The surface this binder covered on acylphosphatase from Betaproteobacteria was made up of two helices and the loops beside them. The helices presented a mix of nonpolar, polar and acidic side chains, while the loops were rich in glycine, proline and other nonpolar residues.

Target sequence: MPELHVIVSGRVQGVGFRDATQDMGQQLGLAGWVRNRSDGTVQVYARGEAPMLGELRAWLASGPPLARVDGVLDLPVSGNERSISPSQSFARLPTL

Starting minibinder, 64 residues: SKEEEIGELAKAGYKIIKEIGKFVYEILLKSGVSESEAEKIVHKLSRPLTKLLRKVIKELRESQ

Predicted structure:
Amino acid sequence: MPELHVIVSGRVQGVGFRDATQDMGQQLGLAGWVRNRSDGTVQVYARGEAPMLGELRAWLASGPPLARVDGVLDLPVSGNERSISPSQSFARLPTL
Amino acid sequence: SKEEEIGELAKAGYKIIKEIGKFVYEILLKSGVSESEAEKIVHKLSRPLTKLLRKVIKELRESQ
């Protein structure tokens, strides 16, 4: 199953990014999760159909209205990211 | 490819929706709406625009 794992950088915390990402992932029928990181970035993992992952990636480049996205950086996918979301839901996780 | 072109259109469309939201937010603040209320209004406006864009994308994908 195709997967997406990214770090989103910019002014992306405190602007509703996690809730908006969760909503978009659910609308696209993707499973995964989103969380803030202590370095000020937002981390997103998703799995599902490749065209829907492409739409999520396209949306993440802009984010919600009050965000300023400076970059979306791809990360490797490991078993840790998959194991956090074993269901078909899109979750918000605690800040790491 | 056609999927790459659709991806670029989606990216542009989501950027336009975001810019509309920023514009409306600024107007609401100037009109005396609180920050928290302006955020709620802009998020409510963004959802139907996003659904419309996703419908257009789906139709383009299916026509190809």
């Amino acid at each position: 199953m195709p997967e997406l794992h990214v770090i989103v950088s910019g002014r992306v915390q405190g602007v509703g990014f996690r809730d908006a990402t969760q909503d978009m992932g659910q609308q696209l029928g993707l499973a995964g999760w989103v969380r803030n990181r202590s370095d000020g970035t937002v981390q997103v993992y998703a799995r599902g159909e490749a065209p829907m992952l492409g739409e999520l990636r396209a949306w993440l480049a802009s984010g919600p209205p009050l965000a300023r996205v400076d970059g979306v950086l791809d990360l490797p996918v490991s078993g840790n990211e998959r194991s956090i979301s074993p269901s078909q839901s899109f979750a918000r996780l605690p800040t790491l | 490819s056609k999927e790459e072109e659709i991806g670029e259109l989606a990216k542009a469309g989501y950027k336009i929706i975001k810019e509309i939201g920023k514009f409306v937010y600024e107007i609401l603040l100037k009109s005396g709406v609180s920050e928290s209320e302006a955020e709620k209004i802009v998020h409510k406006l963004s959802r139907p625009l996003t659904k419309l864009l996703r419908k257009v994308i789906k139709e383009l994908r299916e026509s190809q």

All structures and binding outcomes here were predicted by computer, and none was measured.

The binder began with two helices lying across this surface. Its Y14 sat centrally against target M24, A58 and W59. At one end, binder K18, K22, Y25, E39 and V42 surrounded the target loop carrying P65 and L66, while binder R47, R54 and R61 reached target D23, Q27 and E55, respectively. Each candidate was made from the best design so far, called the reference, and compared with it. All replacements were in the binder.

## Candidate 1: position 43

Due to H to N at position 43, the predicted interaction was reinforced. The histidine, on the second helix, had made no consistent contact, whereas asparagine lightly touched target V15, G16, P64 and P65. Binder K51 also settled against target Q27. The smaller amide may have fitted more easily where the two target loops met. This candidate became the reference.

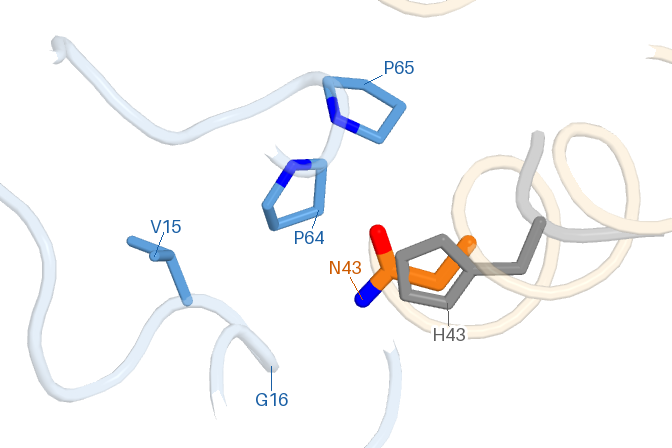
H to N at position 43, with the old side chain in gray, the new one in orange, and target V15, G16, P64 and P65 in blue. Each close-up shows one of several predicted models, with close polar atoms joined by dashes; the discussion ignores those that don't recur across predictions.

## Candidate 2: positions 3 and 7

Modelled engagement of the target waned with E to L at position 3 and G to S at position 7. Early in the first helix, binder E3 had grazed target P51 and binder G7 had grazed target A58, but neither new residue held a contact. Gains elsewhere, including a hydrogen bond from binder Y14 to target E55, did not compensate. Both replacements were dropped, their separate effects unknown.

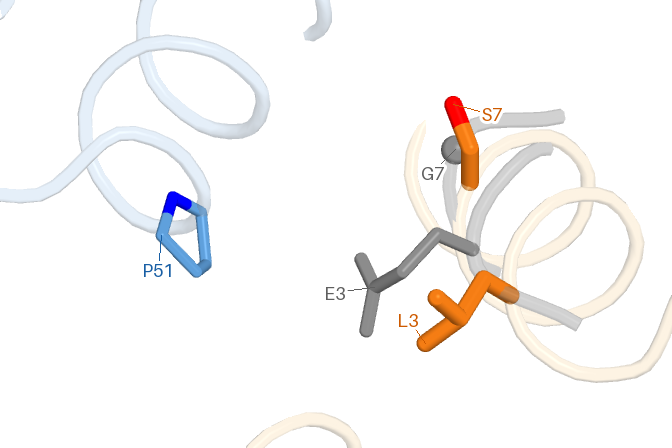
E to L at position 3 and G to S at position 7, with target P51.

## Candidate 3: position 61

With R to A at position 61, predicted binding came out far weaker than for the reference. Near the end of the second helix, the arginine had formed a salt bridge with target E55. Alanine, short and uncharged, no longer engaged the target, which suggested that the charge pair mattered a great deal. The arginine stayed.

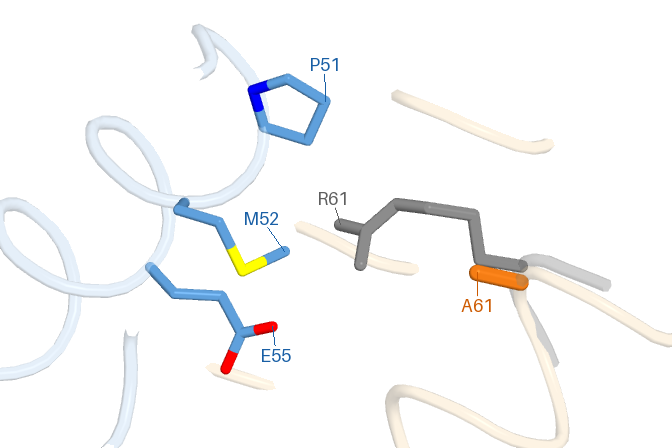
R to A at position 61, with target P51, M52 and E55.

## Candidate 4: position 42

The binder with V to Y at position 42 was a far weaker predicted hit than the reference. Valine had rested against target P65 from the second helix. The variant could not be placed reliably on the target, so its contacts were unknown, though the large ring plausibly lacked room beside the proline. Valine was retained.

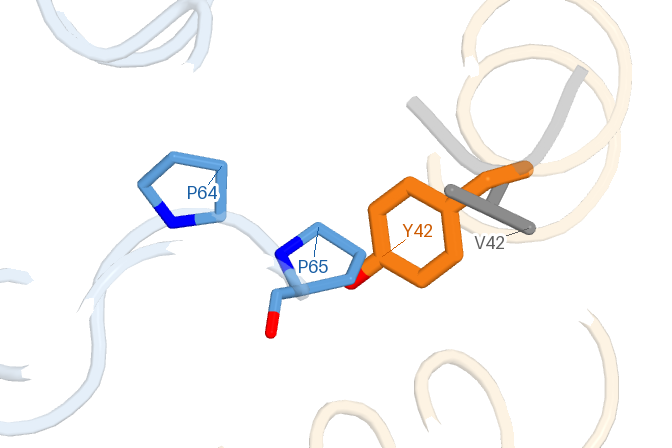
V to Y at position 42, overlaid on the reference pose, with target P64 and P65.

## Candidate 5: position 15

Due to K to L at position 15, the computed interaction was undermined. Both side chains only brushed target S62 from the first helix, and binder Y14 gained a hydrogen bond to target E55. The contacts did not explain the decline, and lysine stayed.

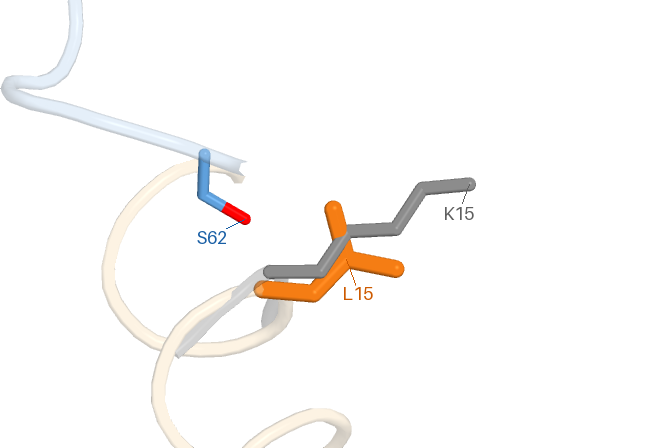
K to L at position 15, with target S62.

## Candidate 6: position 39

Predicted engagement of the target intensified with E to M at position 39. Glutamate, on the second helix, had lain against target L66. Methionine kept that contact and added target V15, while binder N43 gained a hydrogen bond to the V15 backbone. A flexible nonpolar chain probably suited this greasy patch better than a carboxylate did. M39 joined N43 in the new reference.

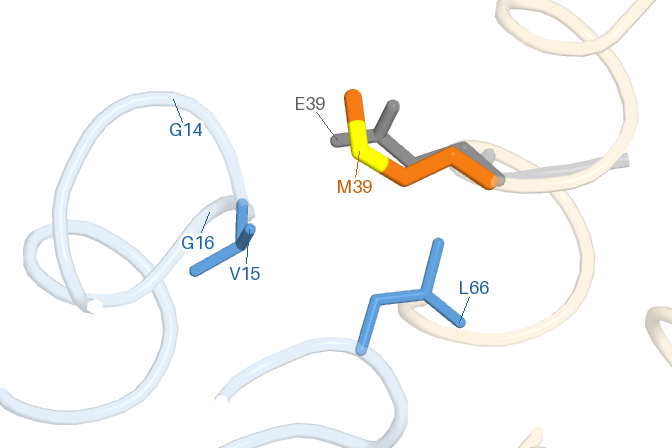
E to M at position 39, with target G14, V15, G16 and L66.

## Candidate 7: positions 3 and 21

With E to W at position 3 and G to F at position 21, modelled binding came out far weaker than for the reference. The rings turned faint contacts with target P51 and P65, respectively, into fuller ones. However, binder T50 left target M24, and binder R61 lost its salt bridge to target E55. The added bulk may have shifted the binder, although neither ring could be blamed alone. Both were discarded.

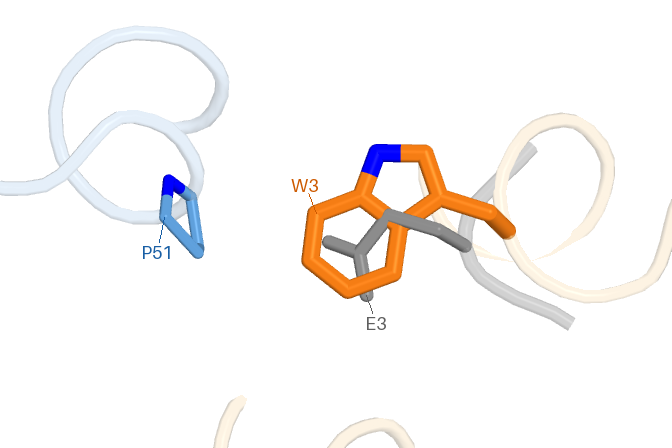
E to W at position 3, with target P51.

## Candidate 8: positions 47 and 61

The binder with R to N at position 47 and R to W at position 61 was predicted to be a far weaker hit. Its salt bridges to target D23 and E55 both disappeared. The asparagine only skimmed target D23 and Q27, and the tryptophan leaned on target P51. Lost charge pairing was the likely cause, though the share due to position 47 was not isolated. Both arginines stayed.

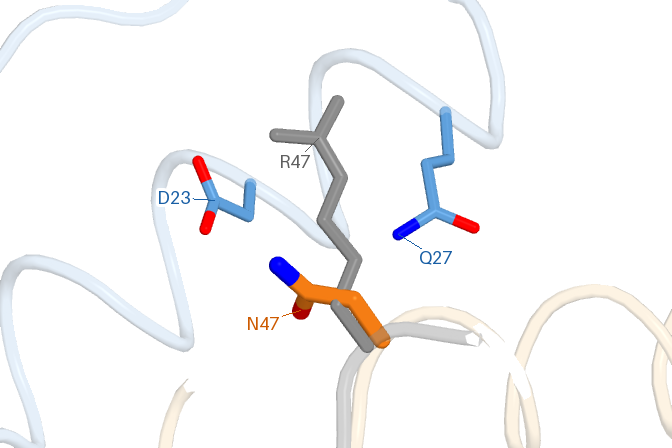
R to N at position 47, with target D23 and Q27.

## Candidate 9: positions 22 and 61

Due to K to V at position 22 together with R to Y at position 61, the predicted interaction was undermined. Valine kept only a trace of the lysine's contact with target P65, and tyrosine met target P51 in place of the salt bridge to target E55. Again a ring seemed an incomplete substitute for the charge, though the valine may have contributed. Neither was kept.

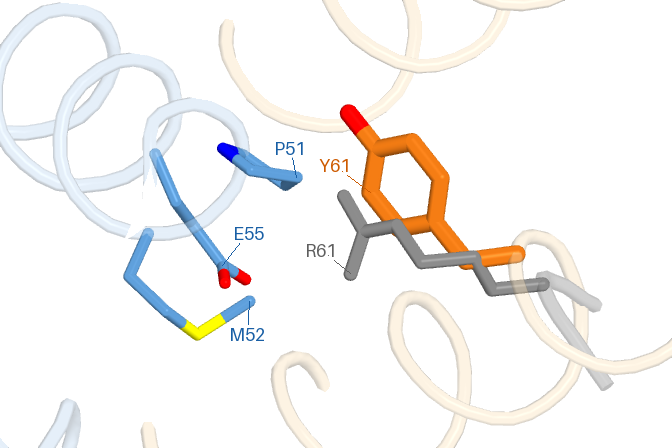
R to Y at position 61, with target P51, M52 and E55.

## Candidate 10: position 22

Computed engagement of the target persisted essentially unchanged with K to R at position 22. Either long, basic side chain lay against target P65 from the first helix, so the guanidinium group apparently added little. The reference kept lysine.

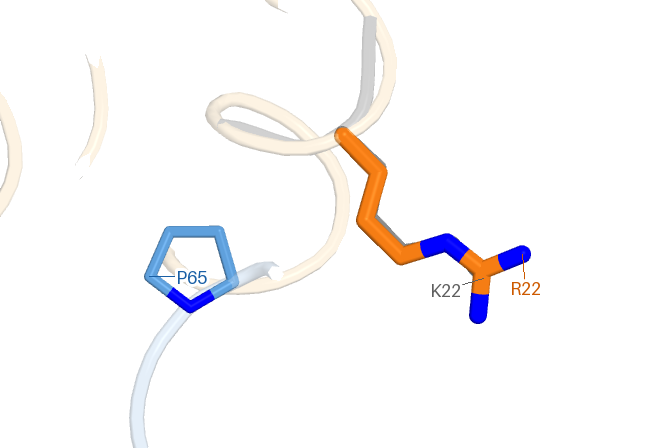
K to R at position 22, with target P65.

## Candidate 11: position 14

With Y to F at position 14, predicted binding came out about equal to that of the reference. Phenylalanine nestled against target M24, A58 and W59 as tyrosine had, suggesting that this nonpolar patch did not need the hydroxyl. Tyrosine remained.

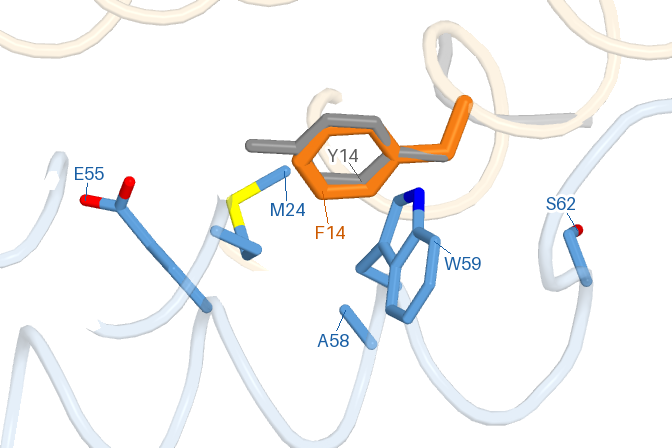
Y to F at position 14, with target M24, E55, A58, W59 and S62.

## Candidate 12: positions 7 and 18

The binder with G to L at position 7 and K to R at position 18 was a stronger predicted hit than the reference. Where glycine had hardly reached target A58, leucine covered target G54 and E55. Arginine preserved the lysine's contacts with target S62 and P65 and its hydrogen bond to the A67 backbone, but not the one to the S62 backbone. Binder K11 gained contact with target A61, while binder I57 eased away from target E55.

A glycine leaves a helix surface exposed, so leucine may have filled the space over target G54, but neither replacement was tested alone. Both entered the reference.

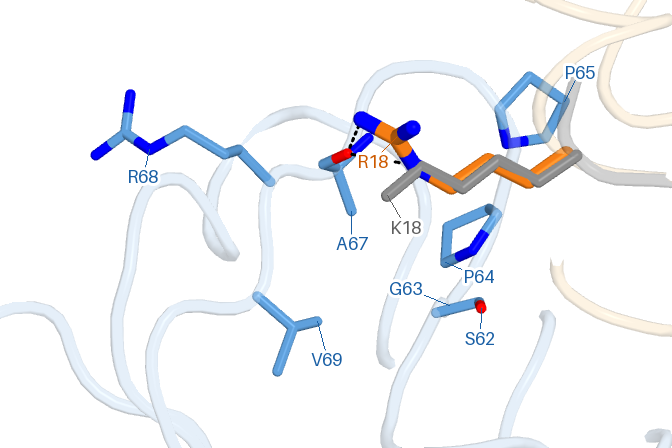
K to R at position 18, with target S62, G63, P64, P65 and A67.

## Candidate 13: positions 7 and 15

Due to L to W at position 7 and K to L at position 15, the modelled interaction was undermined. Tryptophan still covered target G54 and E55 and added P51, including a hydrogen bond to its backbone. Binder L15 pressed against target S62, but binder R18 lost its hydrogen bond to target A67. Since L15 had already been unfavorable alone, tryptophan was not necessarily at fault. The pair was dropped.

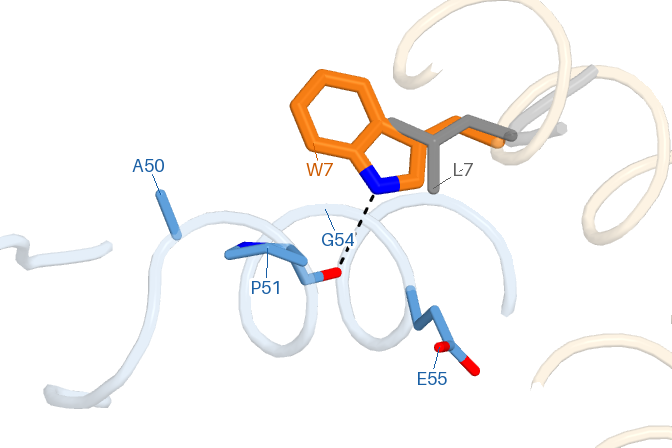
L to W at position 7, with target A50, P51, G54 and E55.

## Candidate 14: position 51

Predicted engagement of the target held about steady with K to R at position 51. Lysine had rested on target Q27 from the second helix, whereas arginine only grazed target D23 and Q27. The closer contact apparently counted for little. Lysine was carried forward.

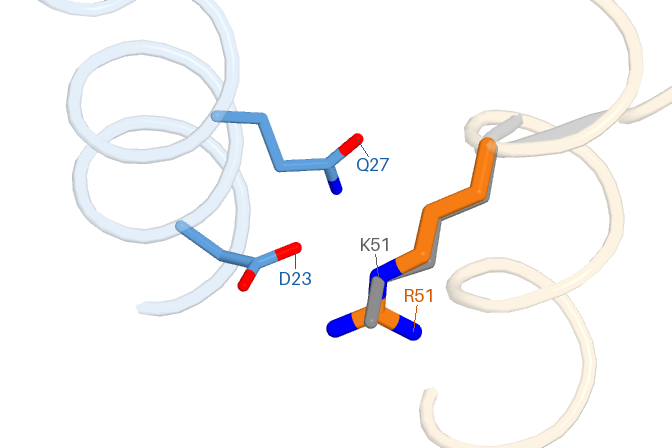
K to R at position 51, with target D23 and Q27.

## Candidate 15: position 57

With I to L at position 57, computed binding came out roughly level with the reference. Both isomers made only glancing contact with target E55, as expected at the rim of an interface. Binder Y14 gained a hydrogen bond to that glutamate, and binder K11 lost contact with target A61. Isoleucine stayed.

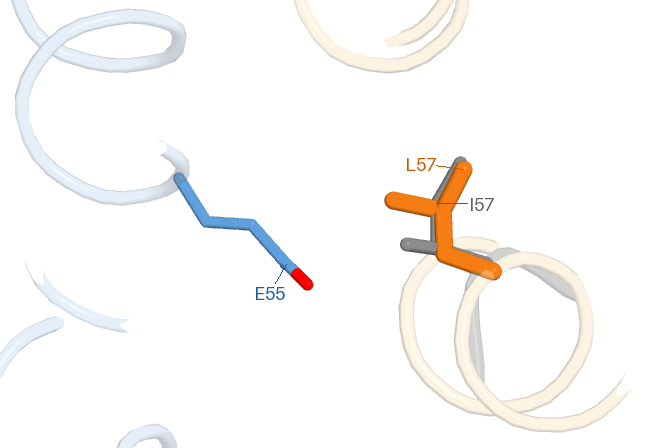
I to L at position 57, with target E55.

## Candidate 16: position 14

The binder with Y to F at position 14, now alongside L7 and R18, was predicted to be a comparable hit to the reference. The ring again met target M24, A58 and W59, so the hydroxyl looked dispensable in this background too. The reference was unchanged.

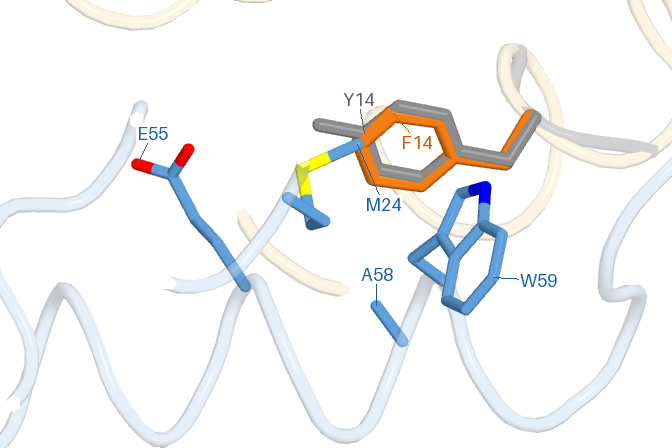
Y to F at position 14, with target M24, E55, A58 and W59.

## Candidate 17: position 54

Due to R to L at position 54, the predicted interaction was undermined. From the second helix, arginine had stretched along target Q27 and L28 and donated a hydrogen bond to the Q27 backbone. Leucine touched both and added target M24, but its side chain could not make that bond, which probably outweighed the gain. Binder K11 also lost contact with target A61. Arginine was retained.

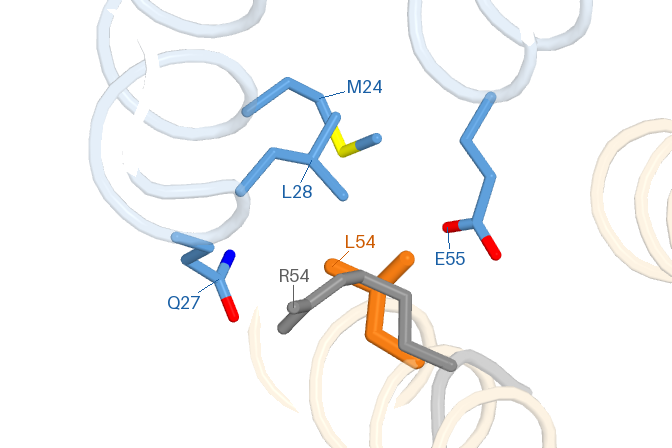
R to L at position 54, with target M24, Q27, L28 and E55.

## Candidate 18: positions 15 and 25

Modelled engagement of the target waned sharply with K to I at position 15 and Y to F at position 25. Isoleucine still brushed target S62 and phenylalanine still lay against target L66, although binder R18 lost its hydrogen bond to the target A67 backbone. These modest changes did not readily explain so large a drop or single out either replacement. Neither was kept.

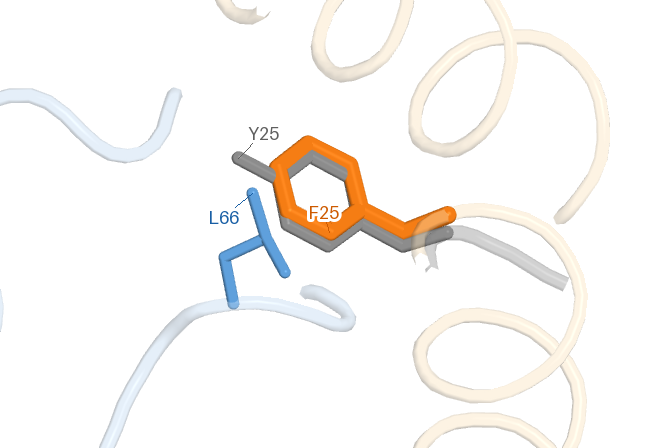
Y to F at position 25, with target L66.

## Candidate 19: position 21

With G to D at position 21, predicted binding came out weaker than for the reference. Aspartate pressed on target P65, which glycine had scarcely reached from the first helix, and binder R18 gained hydrogen bonds to the backbone of target P64 and P65. On the other helix, binder M39 traded target V15 for P65, binder V42 lost target P65, and binder N43 lost its hydrogen bond to target V15. A side chain here seemed to disturb how the loops sat against the binder, so glycine stayed.

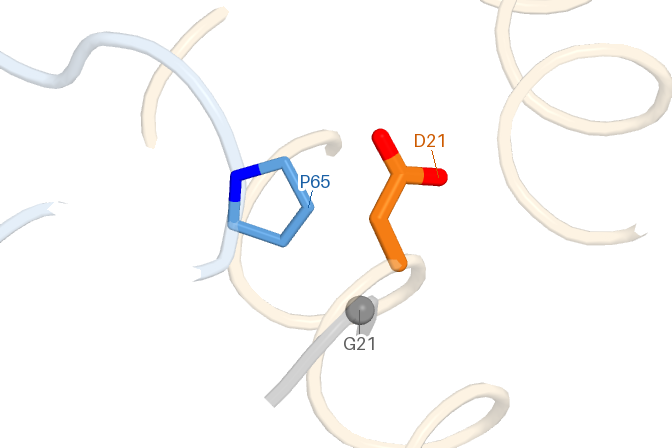
G to D at position 21, with target P65.

## The resulting design

The best design overall was candidate 12, which carried G to L at position 7, K to R at position 18, E to M at position 39 and H to N at position 43. Its predicted binding was far stronger than that of the start, and its interface was modelled with confidence.

Final sequence: SKEEEILELAKAGYKIIREIGKFVYEILLKSGVSESEAMKIVNKLSRPLTKLLRKVIKELRESQ

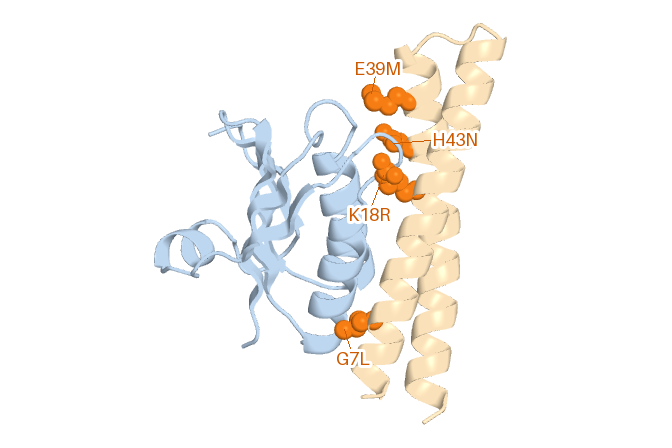
The final complex, with the target in pale blue, the binder in pale orange and the side chains that differ from the start as orange spheres.

Along the target helices, the predictions favored long, basic binder side chains: R61 paired with target E55, R54 bonded to the target Q27 backbone and, on less direct evidence, R47 paired with target D23. Either Y or F at binder position 14 suited the patch of target M24, A58 and W59. At the loops, they favored nonpolar M39 against target V15 and L66, and the small amide of N43 beside the target V15 backbone. Binder L7 over target G54 and binder R18 at the target A67 backbone were favored as a pair, while conservative replacements at binder positions 22, 51 and 57 made little difference.

The predictions argued against giving up those second-helix arginines for nonpolar contact and, for unclear reasons, against a nonpolar residue in place of binder K15. They also disfavored added bulk around target P65, where the binder fared best with compact V42 and no side chain at position 21.